# Mutations in a minibinder against Immunity protein 10

The target was Immunity protein 10 from Weeksellaceae.

Target sequence: MDITNTAKEIFINDDSLISTSIEEIKFNKDEHGETQIQITISGFSKKSKFSKIGLLFNNIVEFNFYYNSDYIFYNIEAYKLIYFDNQIYLSLDPDESTDDKSENDSDFILAKRLELLL

Starting binder sequence: HNYSLKIAEEKDGDVHELYISIVDENDNPAVLFYVNPTPKSWELTIIFLKPTAEYADKFKQAMEAVKEFMERVSQ

All structures and mutational effects described here were computed, not measured.

## Strand 4 and the loop leading into helix 1

L44Y was predicted to weaken binding relative to the starting design, which remained the baseline. In binder strand 4, L44 had formed a backbone hydrogen bond with target F27 and rested against that residue. The tyrosine mutant could not be placed reliably, possibly because a larger, hydroxyl-bearing ring fitted this hydrophobic site poorly.

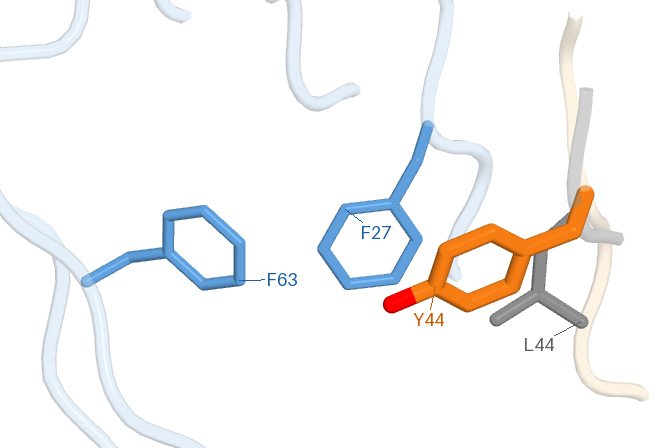
Binder mutation L44Y is shown with the old side chain in gray, the new one in orange, and target F27 and F63 in blue. The close-ups each come from a single predicted structure, whose polar contacts are dashed; only those that persist from model to model count as bonds in the text.

A53W strengthened the modelled interaction and was carried forward. In the binder loop after strand 4, alanine had lain against target I72, whereas the tryptophan residue hydrogen-bonded through its backbone to target Y74. The benefit may therefore have come from how the loop sat more than from burial of the indole ring.

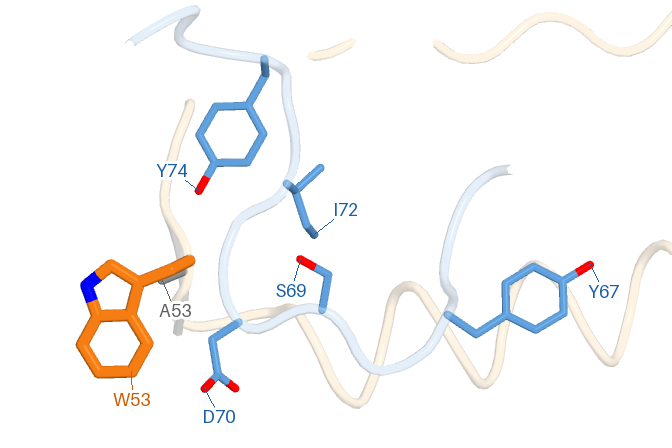
Binder mutation A53W is shown with target Y67, S69, D70, I72 and Y74.

With P51K+K60I, predicted binding was stronger, and this mutant became the baseline. Binder loop residue P51 had touched only target Y74; lysine kept that contact, reached target S21, hydrogen-bonded to the backbone of I22 and formed a salt bridge with E23. In binder helix 1, I60 retained the lysine's contact with target Y67 and added N68. Binder I46 and I47 gained packing against target I25 and E24, respectively, while binder F48 lost I25. Charge pairing and nonpolar packing could both have helped, but neither mutation was tested alone.

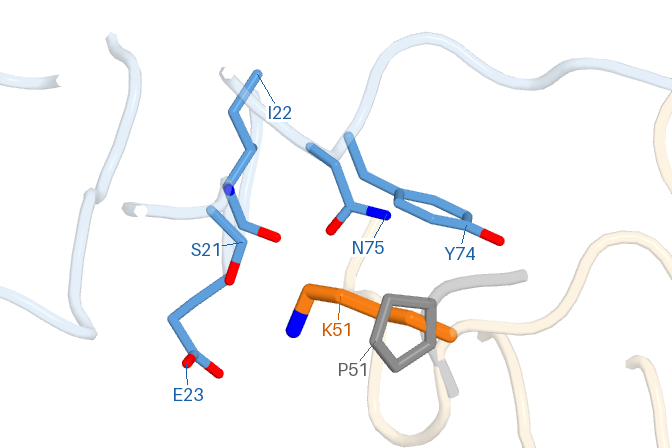
Binder mutation P51K is shown with target S21, I22, E23, Y74 and N75.

I47T+K51Q made the modelled interaction much weaker and was not kept. In binder strand 4, T47 replaced packing against target E24 with a hydrogen bond. Binder Q51 bonded to the backbones of target I22 and Y74 but lacked the lysine's packing and its salt bridge to E23. Binder W53 gained contact with target F73, while binder I46 lost target I25 and binder F48 lost target I22 and I72. The new hydrogen bonds apparently did not repay the lost charge pairing and hydrophobic contact.

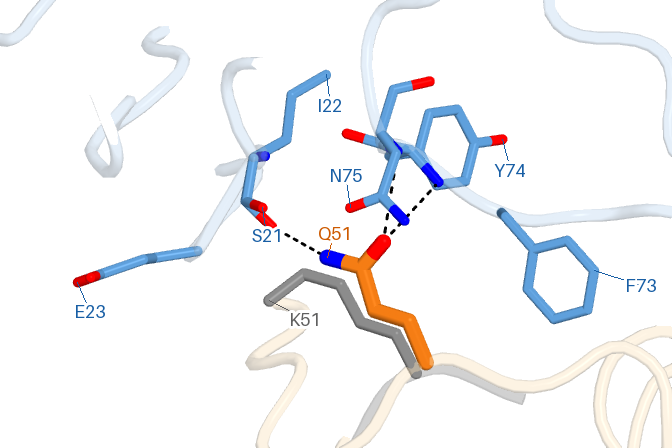
Binder mutation K51Q is shown with target S21, I22, E23, F73, Y74 and N75.

F48M was predicted to weaken binding greatly. In binder strand 4, F48 had paired with the backbone of target E23 and nestled among I22, E23, I72, F73 and Y74, bridging a target strand and loop. No dependable complex emerged with methionine, suggesting that a flexible chain could not replace the broad, rigid ring.

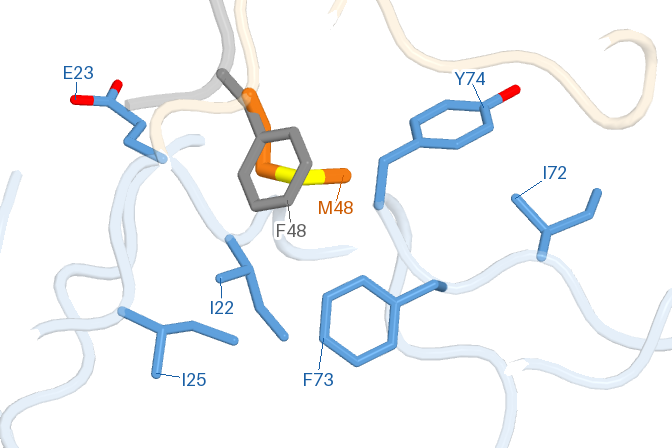
Binder mutation F48M is shown with target I22, E23, I25, I72, F73 and Y74.

## Helix 1 and the neighbouring strand and loop

For F59Y+I60V, predicted binding was far weaker. In binder helix 1, F59 had contacted target Y67, I72 and F73, and I60 had met target Y67 and N68. The mutant's placement was uncertain. A hydroxyl added within a hydrophobic cluster, a shorter side chain beside it, or both may have been responsible.

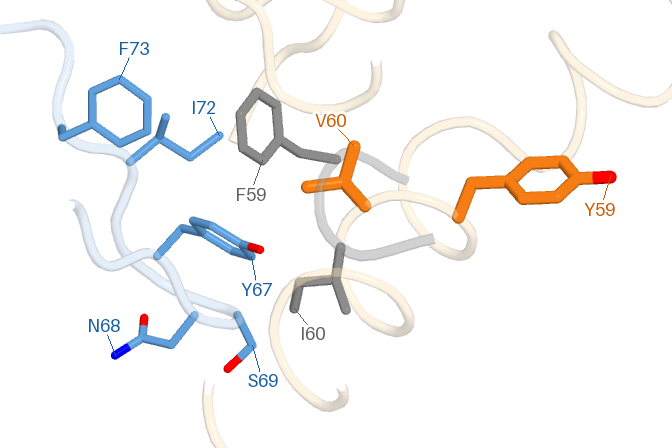
Binder mutant F59Y+I60V is laid onto the earlier design's pose, with target Y67, N68, S69, I72 and F73.

The modelled interaction became much weaker with I46A. In binder strand 4, I46 had both paired with the backbone of target I25 and packed against it, and the mutant had no well-defined binding mode. Alanine can make the same backbone bond, so the missing hydrophobic bulk or its lower preference for strands was the likelier cause.

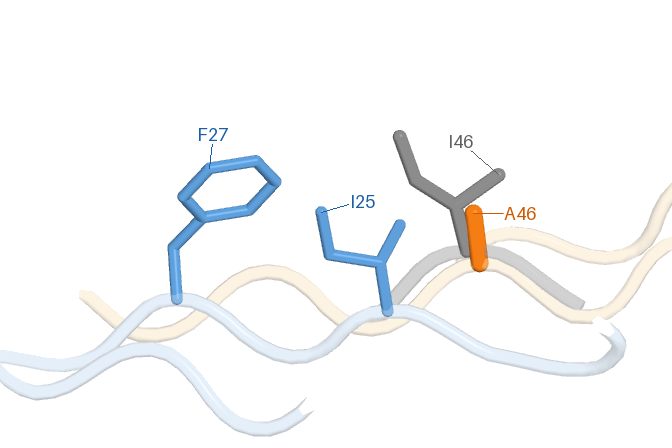
Binder mutant I46A is laid onto the earlier design's pose, with target I25 and F27.

K51Q+W53S was predicted to weaken binding sharply. In the binder loop, Q51 preserved the bond to the target I22 backbone and contact with Y74, but lost S21 and the E23 salt bridge. Binder W53 had only grazed target S69, D70 and Y74, and serine similarly skimmed Y67, S69 and I72. Binder I46 and I47 lost their packing, and binder F48 exchanged target I72 for I25. Both mutants containing K51Q thus pointed to a role for the positive charge, although neither isolated it.

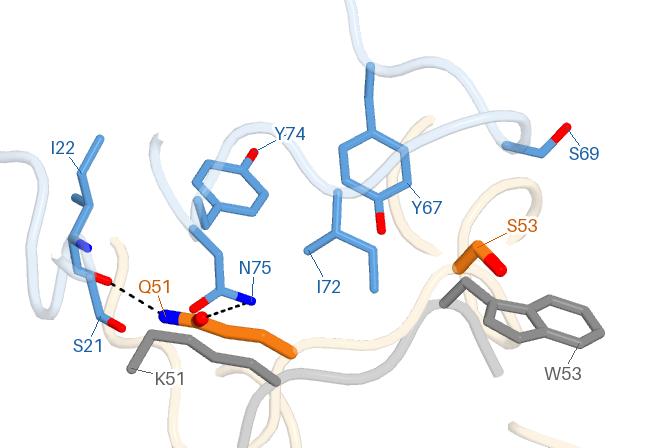
Binder mutations K51Q+W53S are shown with target S21, I22, Y67, S69, I72, Y74 and N75.

With K51V alone, predicted binding was also much weaker, and the complex could not be modelled with confidence. Short, branched and uncharged, valine presumably could reproduce neither the binder lysine's salt bridge to target E23 nor its reach to the target I22 backbone.

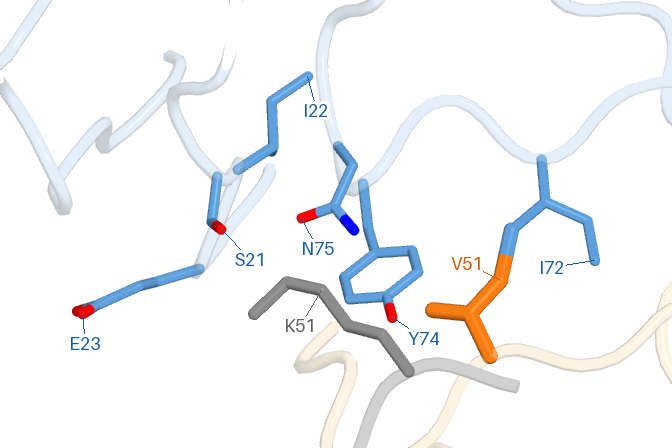
Binder mutation K51V is shown with target S21, I22, E23, I72, Y74 and N75.

Y55M greatly weakened the modelled interaction. Binder Y55, in the loop just before helix 1, had leaned on target I72 and Y74. The mutant's contacts could not be assigned, but a flat ring may cover these residues better than a slender thioether chain.

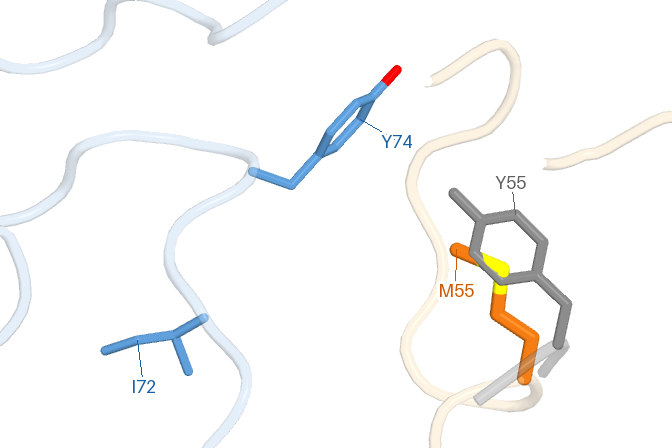
Binder mutation Y55M is shown with target I72 and Y74.

F59L was predicted to weaken binding severely. Leucine kept this binder helix position hydrophobic, yet gave no trustworthy arrangement of the two proteins. Spanning target Y67, I72 and F73 probably depended on the size and shape of phenylalanine.

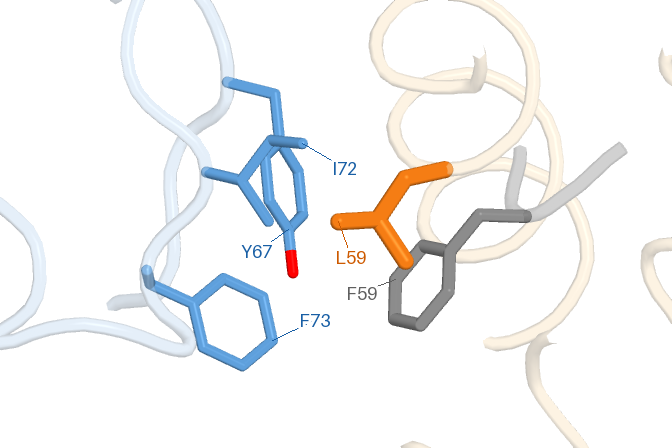
Binder mutation F59L is shown with target Y67, I72 and F73.

Y55L left predicted binding far weaker, with the binder's orientation unresolved. Neither leucine nor methionine had substituted for the binder tyrosine against target I72 and Y74, which suggested that hydrophobicity alone was insufficient. The roles of the ring and its hydroxyl were not separated.

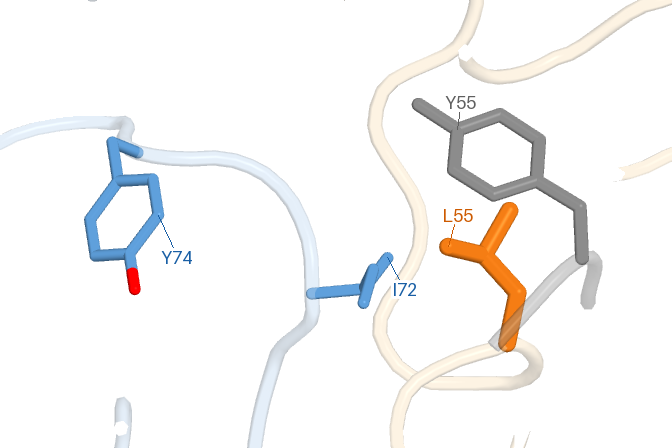
Binder mutation Y55L is shown with target I72 and Y74.

## The strand pairing and the interface's surroundings

The modelled interaction was much weaker for H16Y+W42F, and no reliable complex was obtained. H16, in binder strand 2, had made no persistent target contact. W42, in binder strand 4, had covered target F27, N28 and K29 and paired with the K29 backbone. Shrinking that ring was a plausible cause, though an effect of H16Y could not be excluded.

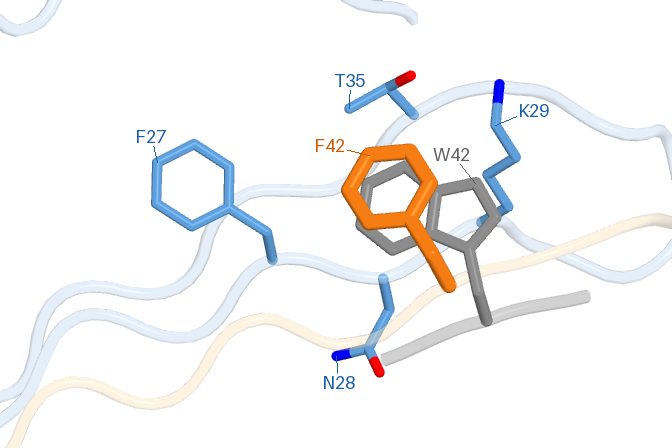
Binder mutation W42F is shown with target F27, N28, K29 and T35.

K40H+I46L was predicted to weaken binding greatly. Binder loop residue K40 had only brushed target D30, whereas binder I46 had packed and paired with target I25. The mutant's position on the target was unclear. Together with I46A, this hinted that the strand favored a bulky, β-branched residue, although replacing the lysine may also have mattered.

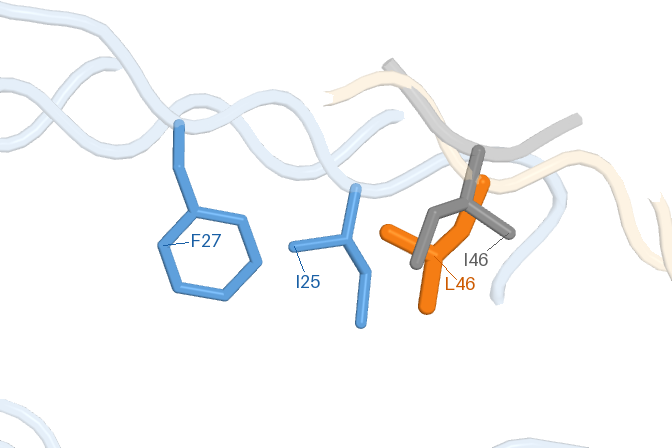
Binder mutation I46L is shown with target I25 and F27.

E68D gave stronger predicted binding and joined A53W, P51K and K60I in the baseline. Neither glutamate nor the shorter aspartate at this position in binder helix 1 touched the target consistently, so the contacts did not explain the gain.

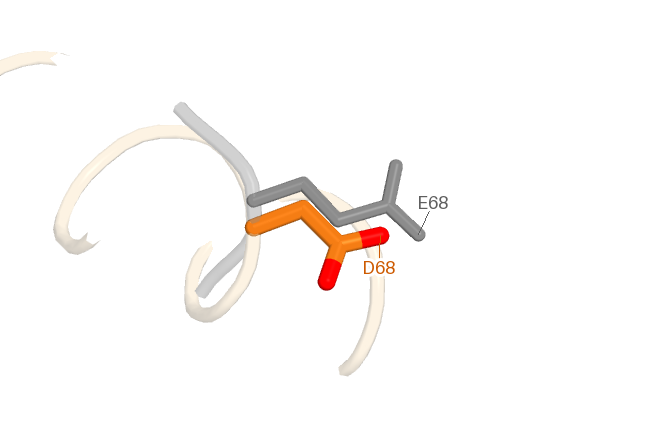
Binder mutation E68D is shown, with no target residue close enough to be drawn.

P37H+K50E made the modelled interaction much stronger, and both mutations were carried forward. Binder positions 37, in strand 3, and 50, in the loop after strand 4, had no lasting target contact before or after. Elsewhere, binder K40 gained packing against target E31, binder E43 lost target N28, and binder K51 lost its bond to the target I22 backbone. These shifts did not readily explain so large a gain, which may have been indirect and could not be assigned to either mutation.

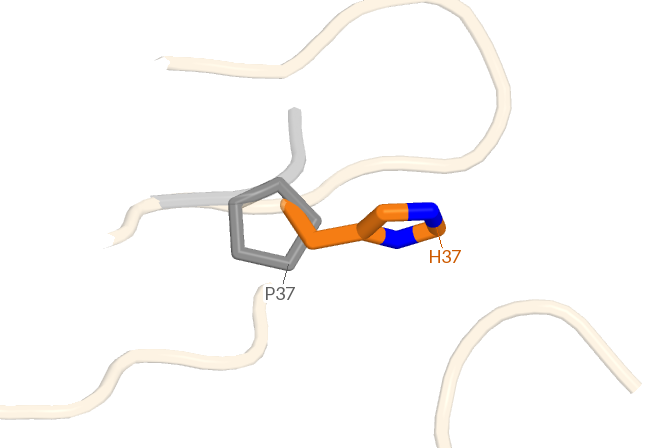
Binder mutation P37H is shown, with no target residue near enough to be drawn.

With T52I, predicted binding was far weaker than for this baseline. Binder loop residue T52 had hydrogen-bonded through its backbone to target Y74, whereas isoleucine made no stable contact. Binder W53 also lost its backbone bond to Y74, although binder E43 regained target N28. The small, polar threonine may have supported a loop shape that presented the backbone to the target.

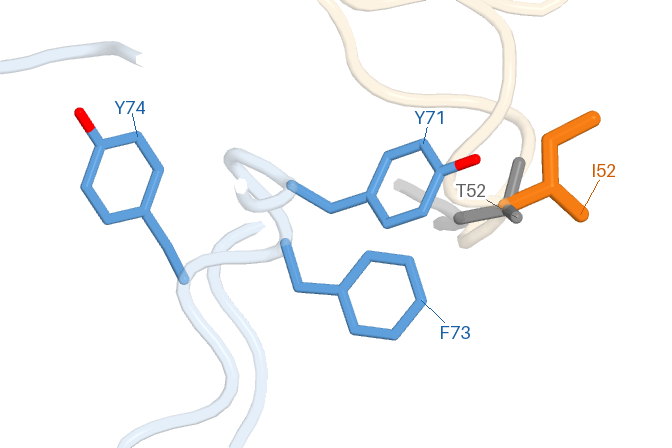
Binder mutation T52I is shown with target Y71, F73 and Y74.

## The interface as a whole

The best design was P37H+K50E+P51K+A53W+K60I+E68D. Its interface was modelled with confidence, and its predicted binding was far stronger than that of the starting design.

Final binder sequence: HNYSLKIAEEKDGDVHELYISIVDENDNPAVLFYVNHTPKSWELTIIFLEKTWEYADKFIQAMEAVKDFMERVSQ

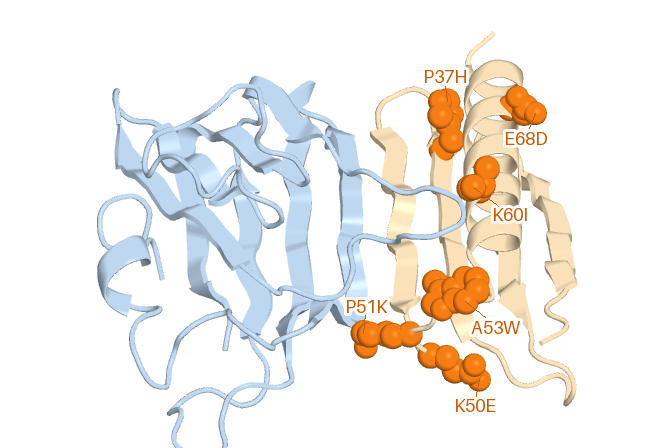
The final complex is shown with the target in pale blue, the binder in pale orange, and side chains that differ from the start as orange spheres.

The predictions favored a binder strand whose W42, L44, I46 and F48 paired through the backbone with target K29, F27, I25 and E23, respectively, while supplying large hydrophobic side chains. Against the target loop bearing Y67, I72, F73 and Y74, they favored the aromatic binder residues F48, Y55 and F59, with nonpolar I60 alongside. In the binder loop they preferred lysine at 51, although its salt bridge was not among the final contacts, and T52 and W53, whose backbones bonded to target Y74. Binder D68 and the H37 and E50 pair were favored without steady target contact.

The changes to avoid, on these predictions, were replacing the aromatic rings at binder positions 48, 55 and 59 with nonaromatic chains, enlarging L44 to tyrosine, trimming I46 to alanine, and putting branched hydrophobic residues at 51 or 52.